# Varying a nanobody against an Entamoeba histolytica coiled-coil protein

The target, a coiled-coil protein from Entamoeba histolytica: MVGLSKADVRRTFKTYAMGKNVITVDDAYEMFRDMDDGFKKTIDEFKVDFEQFDENKDEVLDVEEVWKLYKHYYPDEEY

The starting nanobody, numbered sequentially along its chain: QVQLQESGGGLVQPGGSLRLSCAASGTVSLIYLAGWYRQAPGKERELVASITRSGRTLYAESVEGRFTISRDNVKNTLYLQMNSLKPEDTAMYYCRDIRSNSWGQGTQVTVSS

Folding the sequences together gives this model.
Amino acid sequence: MVGLSKADVRRTFKTYAMGKNVITVDDAYEMFRDMDDGFKKTIDEFKVDFEQFDENKDEVLDVEEVWKLYKHYYPDEEY
Amino acid sequence: QVQLQESGGGLVQPGGSLRLSCAASGTVSLIYLAGWYRQAPGKERELVASITRSGRTLYAESVEGRFTISRDNVKNTLYLQMNSLKPEDTAMYYCRDIRSNSWGQGTQVTVSS
Repeated sequence: MVGLSKADVRRTFKTYAMGKNVITVDDAYEMFRDMDDGFKKTIDEFKVDFEQFDENKDEVLDVEEVWKLYKHYYPDEEY
Repeated sequence: QVQLQESGGGLVQPGGSLRLSCAASGTVSLIYLAGWYRQAPGKERELVASITRSGRTLYAESVEGRFTISRDNVKNTLYLQMNSLKPEDTAMYYCRDIRSNSWGQGTQVTVSS
């Protein structure tokens, strides 16, 4: 169980986006795997979920979209 | 909860080197998703270097090629090797891990002739 705040997710995003304002699917996958040892999705399954939050279809997410994806995976946690 | 303590700062001449250390303590933990930050007077705190669990590193453009982040998982310690120091590197330096709830005291680095 991860239990990260929005601030924690924003800091982690900066690391995995390598300082950019957007993150690719491969970097986001590493991020979610590193945040949660119990993260079980394959890259192919993760990509489907990632794309659901890619509102402009440019194959990257910004930090607000990543936060929404995080909440999608952990909807019953206190934020 | 991870407790972090910075050390290794000091006064150094331009062109000099320092190595900062960040020791993790508390219960059993590893430093993951960790980074070094700095704050100069009158400026916002900025990311200087970070390292992922797998060992990928990120550096601010202003320090790339001069600073090296590394991690020792046996000692549970994060390092920042700072070479070719410049007066603009003068700042309070902080380390932070994803699990830290607050900033620590930091370690002062002063680069002055």

All structures and binding changes described here are computed predictions, not experimental observations.

## 1. Positions 33 and 52

The first variant changes the nanobody's leucine 33 to tyrosine and threonine 52 to glycine. Leu33, in CDR1, rests against target Thr12 and Tyr16, and Thr52, in CDR2, also touches that tyrosine.

The variant ranks far lower, with no reliable placement on the target. A bulky ring may crowd position 33 while glycine removes support at 52. The starting design remains the parent sequence, the best so far and the basis for further changes.

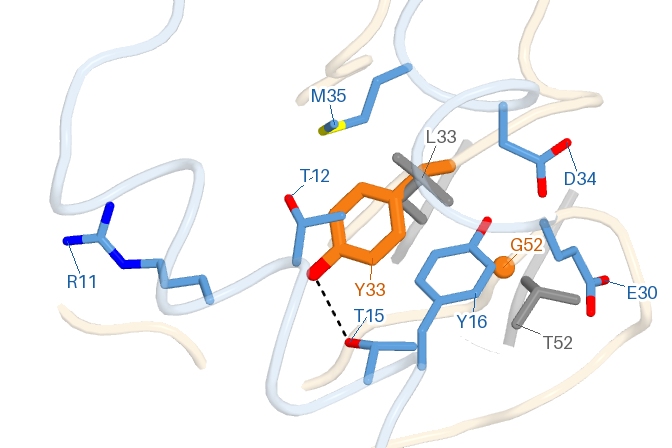
Leucine 33 to tyrosine and threonine 52 to glycine near target Thr12 and Tyr16, with old side chains gray, new ones orange and target residues blue. The close-ups each come from a single predicted structure, whose polar contacts are dashed; only those that persist from model to model count as bonds in the text.

## 2. Positions 58 and 96

Next come leucine 58 to phenylalanine in CDR2 and arginine 96 to lysine in CDR3. Leu58 lies against target Met18 and Gly19, while Arg96 presses on the similarly charged target Arg11.

The modelled interaction gets stronger, and this becomes the parent sequence. Phe58 keeps both contacts and reaches target Lys14, as does the nanobody's Leu47. Lys96 stays near target Arg11 without packing against it. Broader nonpolar contact, eased repulsion or both could be responsible.

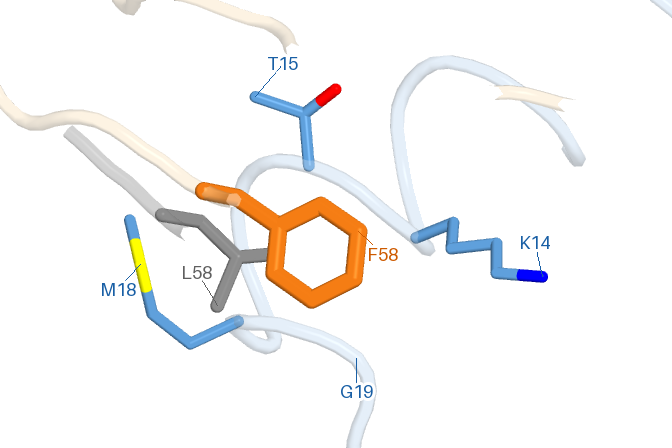
Leucine 58 to phenylalanine, with target Lys14, Met18 and Gly19.

## 3. Positions 28 and 54

This variant changes valine 28 to isoleucine and serine 54 to aspartate. Val28, in CDR1, has no lasting target contact; Ser54, in CDR2, hydrogen-bonds to target Glu30.

The pair is predicted to impair binding and is dropped. Ile28 makes no steady contact either. Asp54 puts a negative charge near target Glu30, and the nanobody's Arg56 loses its salt bridge to that glutamate. Trading attraction for repulsion is the likely cost.

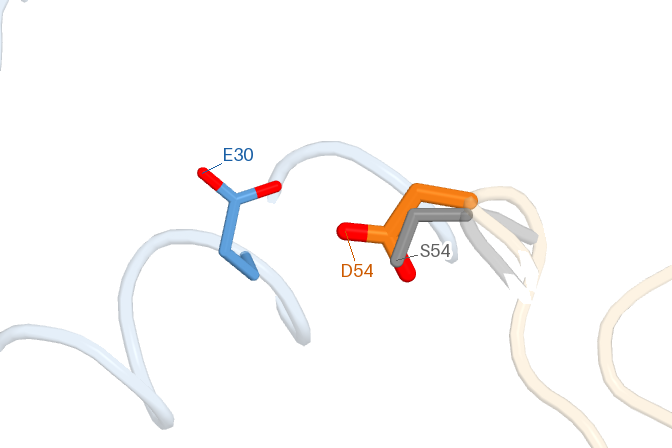
Serine 54 to aspartate, with target Glu30.

## 4. Positions 56 and 58

The changes here are arginine 56 to leucine and phenylalanine 58 to tyrosine. Arg56, in CDR2, lies on target Met18 and forms salt bridges with target Asp27 and Glu30. Phe58 covers target Lys14, Met18 and Gly19.

The predicted effect is strongly negative, no dependable complex emerges, and the parent sequence stands. Leucine cannot form salt bridges, which may be explanation enough, though the added hydroxyl at 58 could also fit poorly.

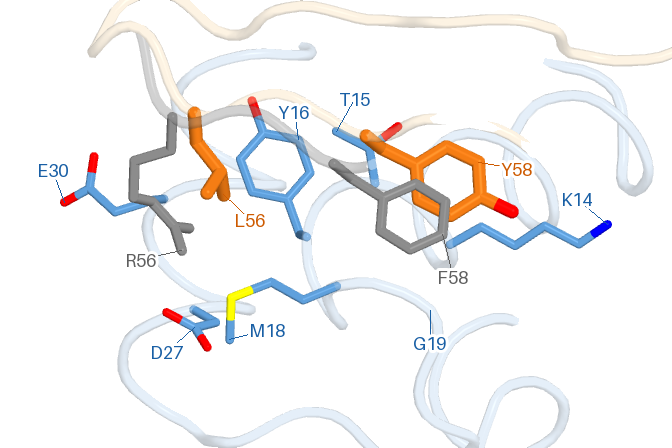
Arginine 56 to leucine and phenylalanine 58 to tyrosine, with target Lys14, Met18, Asp27 and Glu30.

## 5. Positions 50 and 58

Now the changes are serine 50 to glutamate and phenylalanine 58 to isoleucine. Ser50, in CDR2, sits against target Thr15 and hydrogen-bonds to it, while Phe58 spans target Lys14, Met18 and Gly19.

This variant is predicted to bind far more weakly and is discarded. Its position on the target is uncertain. Glutamate may be too long and too charged for serine's place, and isoleucine lacks the flat face of a ring.

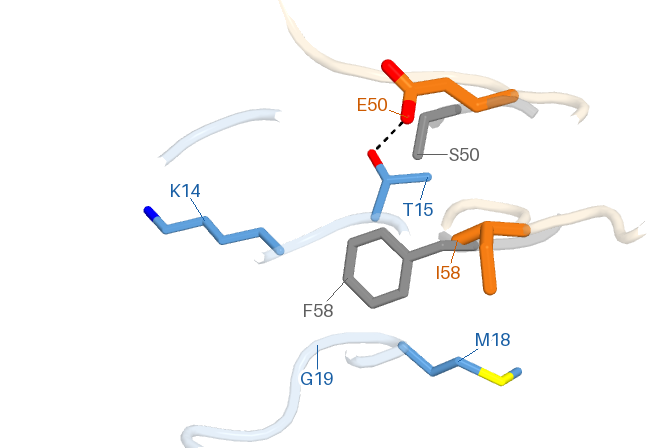
Serine 50 to glutamate and phenylalanine 58 to isoleucine, with target Lys14, Thr15 and Met18.

## 6. Positions 53 and 54

Two CDR2 neighbours change: arginine 53 to glutamate and serine 54 to valine. Arg53 touches target Asp34 and forms a salt bridge with target Asp37. Ser54 has its hydrogen bond to target Glu30.

The modelled interaction gets much weaker, so neither change is kept. Glu53 sits near the like-charged target Asp34, and Val54 only grazes target Glu30. Reversing a charge beside this acidic patch probably outweighs the few contacts gained elsewhere.

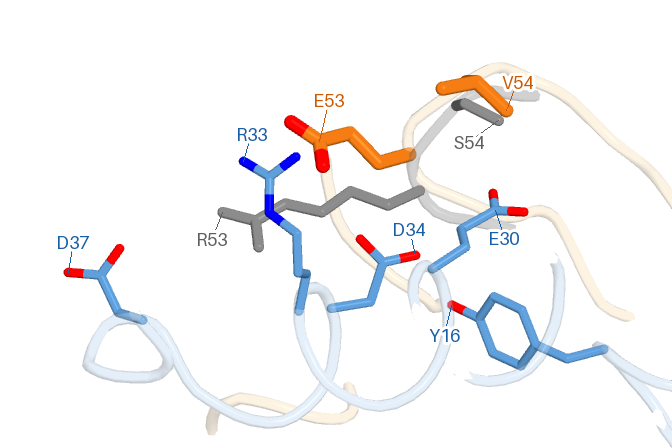
Arginine 53 to glutamate and serine 54 to valine, with target Glu30, Asp34 and Asp37.

## 7. Positions 33 and 52

This variant changes leucine 33 to glycine and threonine 52 to isoleucine. In the parent sequence, both residues lean on target Tyr16.

It is predicted to bind more tightly and becomes the parent sequence. Gly33 has no steady contact, but Ile52 touches both target Tyr16 and Met18, and the nanobody's Tyr32 gains a backbone hydrogen bond to target Tyr16. Room freed at 33 and extra hydrophobic bulk at 52 may let the surfaces fit better.

Nearby contacts shift too. The nanobody's Arg53 moves its salt bridge from target Asp37 to Asp34, approaching target Arg33, while its Ser54 and Arg56 lose their bonds to target Glu30.

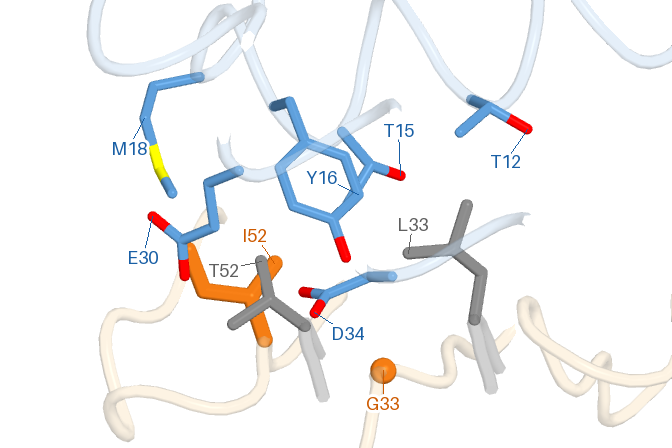
Leucine 33 to glycine and threonine 52 to isoleucine, with target Tyr16 and Met18.

## 8. Positions 53 and 54

The next pair is arginine 53 to isoleucine and serine 54 to glycine. Arg53 now pairs with target Asp34, close to the positive target Arg33, and Ser54 hardly touches target Glu30.

The variant ranks far below the parent sequence and is set aside, with no trustworthy binding arrangement. Losing the salt bridge is a plausible cause, although glycine could also loosen the loop.

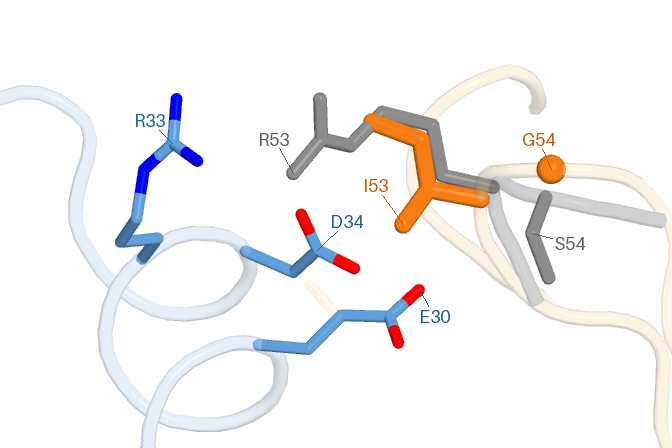
Arginine 53 to isoleucine and serine 54 to glycine, overlaid on the parent sequence's pose with target Glu30, Arg33 and Asp34.

## 9. Positions 53 and 101

Here the changes are arginine 53 to asparagine and asparagine 101 to threonine. Arg53 holds its salt bridge to target Asp34. Asn101, in CDR3, touches target Leu4 and hydrogen-bonds to target Asp8.

Together they are predicted to impair binding severely, and both are dropped. Asn53 only brushes target Glu30 and Asp34, Thr101 has no lasting contact, and the nanobody's Arg99 loses contacts with target Arg33 and Asp37. Both replacements are polar, but they seem too short to reach the old partners.

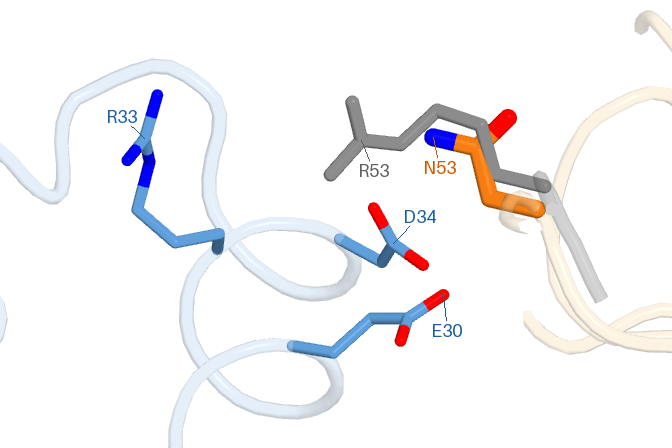
Arginine 53 to asparagine, with target Glu30, Arg33 and Asp34.

## 10. Positions 53 and 99

This variant changes arginine 53 to leucine and arginine 99 to asparagine. Arg53 pairs with target Asp34. Arg99, in CDR3, forms a salt bridge with target Asp37 and hydrogen-bonds to the backbone of target Arg33 and Asp34.

The modelled interaction gets far weaker, with no well-defined pose, and the parent sequence is retained. Removing two positive charges probably leaves the target's acidic patch without partners.

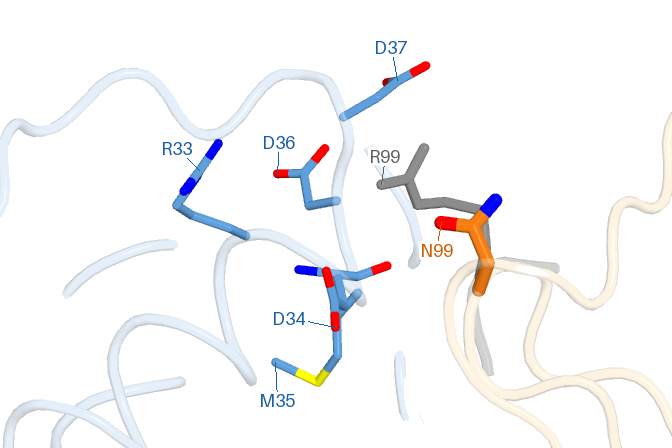
Arginine 99 to asparagine, overlaid on the parent sequence's pose with target Arg33, Asp34 and Asp37.

## 11. Positions 32 and 101

Next are tyrosine 32 to aspartate and asparagine 101 to isoleucine. Tyr32, in CDR1, lies against target Asp34 and has a backbone hydrogen bond to target Tyr16. Asn101 contacts target Leu4 and Asp8.

The predicted effect is sharply negative, and the variant is discarded. Asp32 keeps the backbone bond but brings a negative charge near target Asp37. Ile101 scarcely meets target Asp8, and its side chain cannot hydrogen-bond. Either change could account for the decline.

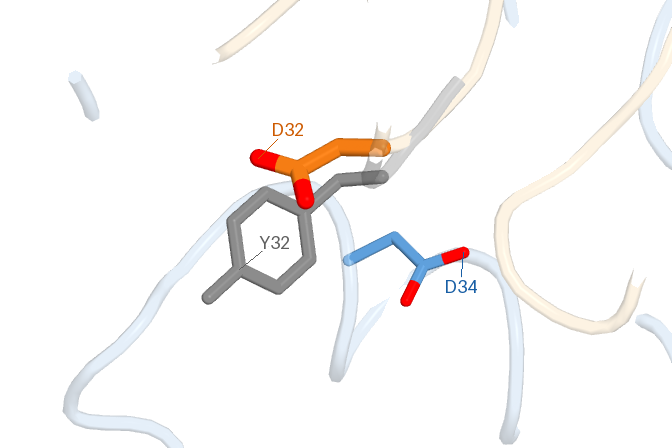
Tyrosine 32 to aspartate, with target Asp34.

## 12. Positions 58 and 96

The changes now are phenylalanine 58 to lysine and lysine 96 to arginine. Phe58 rests on target Met18 and Gly19, while Lys96 just skims target Asp8.

This variant ranks much lower and is not kept; it finds no convincing position on the target. The starting design accommodated Arg96, so suspicion falls more on the charged, flexible lysine at the nonpolar contact of 58, though the two are not tested separately.

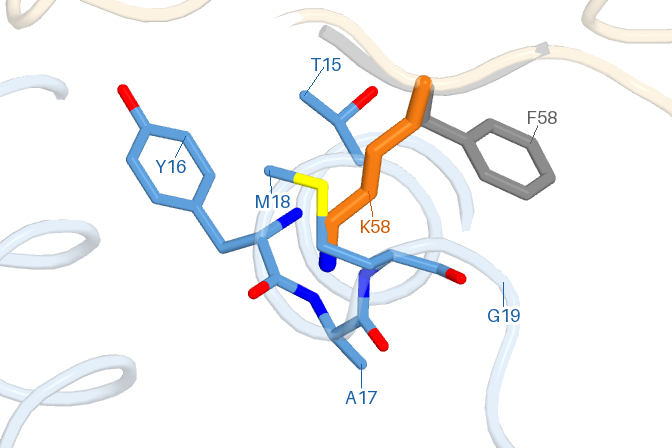
Phenylalanine 58 to lysine, overlaid on the parent sequence's pose with target Met18 and Gly19.

## 13. Positions 50 and 56

This variant changes serine 50 to threonine and arginine 56 to methionine. Ser50 touches target Thr15. Arg56 lies along target Met18 and forms a salt bridge with target Asp27.

It is predicted to bind much more weakly, no reliable complex forms, and the parent sequence stays. Methionine, like leucine earlier, offers nonpolar bulk without charge, suggesting that the salt bridge matters. Threonine's extra methyl group may contribute as well.

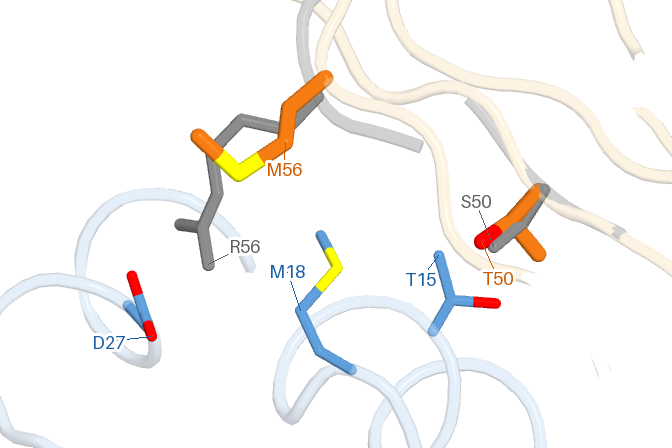
Serine 50 to threonine and arginine 56 to methionine, overlaid on the parent sequence's pose with target Thr15, Met18 and Asp27.

## 14. Positions 50 and 99

Here the pair is serine 50 to arginine and arginine 99 to leucine. Ser50 sits against target Thr15, and Arg99 engages target Asp37 and the backbone of target Arg33 and Asp34.

The changes are predicted to impair binding greatly and are dropped, the pose again being uncertain. Arginine may not fit in serine's space, and leucine cannot reproduce the polar bonds of Arg99.

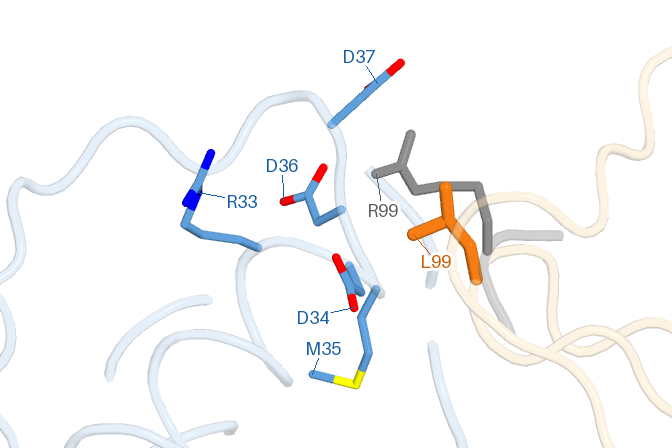
Arginine 99 to leucine, overlaid on the parent sequence's pose with target Arg33, Asp34 and Asp37.

## 15. Positions 50 and 53

This variant combines serine 50 to threonine with arginine 53 to lysine. Ser50 contacts target Thr15, and Arg53 pairs with target Asp34.

The modelled interaction gets weaker, so the parent sequence stands. Thr50 and Lys53 touch the same partners, but the salt bridge to target Asp34 disappears, as does the contact of the nanobody's Leu47 with target Lys14. Arginine's broad, forked tip may matter beyond its charge, although threonine could share the blame.

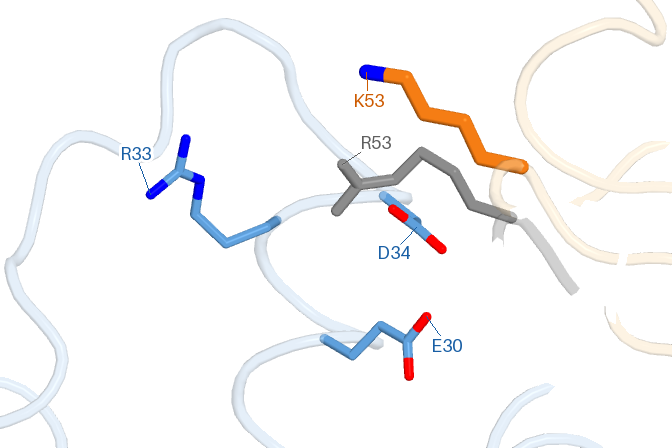
Arginine 53 to lysine, with target Glu30, Arg33 and Asp34.

## 16. Positions 58 and 98

The changes are phenylalanine 58 to leucine and isoleucine 98 to valine. Phe58 lies on target Met18 and Gly19, and Ile98, in CDR3, on target Tyr16 and Met35.

The variant ranks lower and is set aside. Leu58 keeps both contacts, but Val98 touches target Thr12 and Asp34 instead of its old partners, and the nanobody's Asn101 loses its hydrogen bond to target Asp8. The smaller side chains probably fill these hydrophobic sites less well.

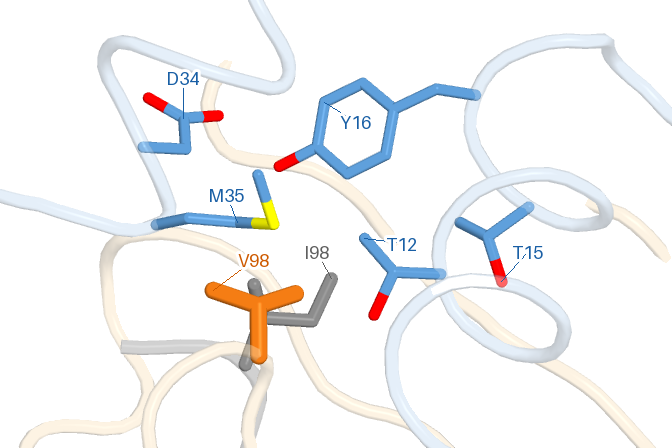
Isoleucine 98 to valine, with target Thr12, Tyr16, Asp34 and Met35.

## 17. Positions 28 and 54

This variant applies valine 28 to isoleucine and serine 54 to aspartate to the current parent sequence. Val28 has no steady target contact, and Ser54 only grazes target Glu30.

The predicted effect is positive, and both changes are kept. Neither new residue steadily touches the target, though the nanobody's Phe58 regains target Lys14. The same pair ranked lower in variant 3, where Ser54 had a hydrogen bond to lose and Asp54 sat near target Glu30. That penalty seems to have gone, but the contacts do not clearly explain the gain.

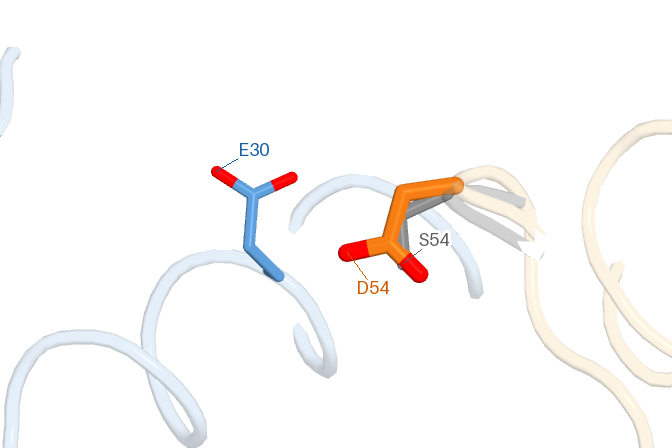
Serine 54 to aspartate, with target Glu30.

## The resulting design

Variant 17 is the best overall and is predicted to bind far more tightly than the start, with a confidently modelled interface. It carries Ile28, Gly33, Ile52, Asp54, Phe58 and Lys96.

Its sequence: QVQLQESGGGLVQPGGSLRLSCAASGTISLIYGAGWYRQAPGKERELVASIIRDGRTFYAESVEGRFTISRDNVKNTLYLQMNSLKPEDTAMYYCKDIRSNSWGQGTQVTVSS

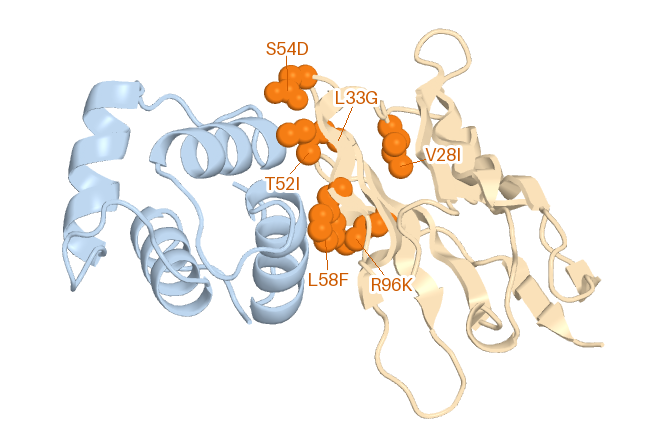
The final complex, with the target pale blue, the nanobody pale orange and side chains that differ from the start as orange spheres.

## What the predictions favor

Every variant carries two changes, so preferences at single positions are inferences. Around target Tyr16, Met18 and Met35, the predictions favor hydrophobic side chains: isoleucine at nanobody positions 52 and 98, and phenylalanine at 58. They also favor small residues nearby, namely glycine at 33 alongside Ile52, and serine at 50 against target Thr15.

The target's acidic residues call for arginines at nanobody positions 53, 56 and 99, paired with target Asp34, Asp27 and Asp37 respectively. The nanobody's Asn101 hydrogen-bonds to target Asp8, and its Tyr32 makes a backbone bond to target Tyr16. Framework residues complete the interface, with Tyr37 and Trp103 on target Arg11 and Leu47 on target Lys14.

The predictions argue against replacing those three arginines, even with lysine at 53, enlarging position 50, or shrinking the hydrophobic contacts. Negative charge is best kept away from the target's acidic side chains: aspartate at 54 is favored only where it stays clear of target Glu30.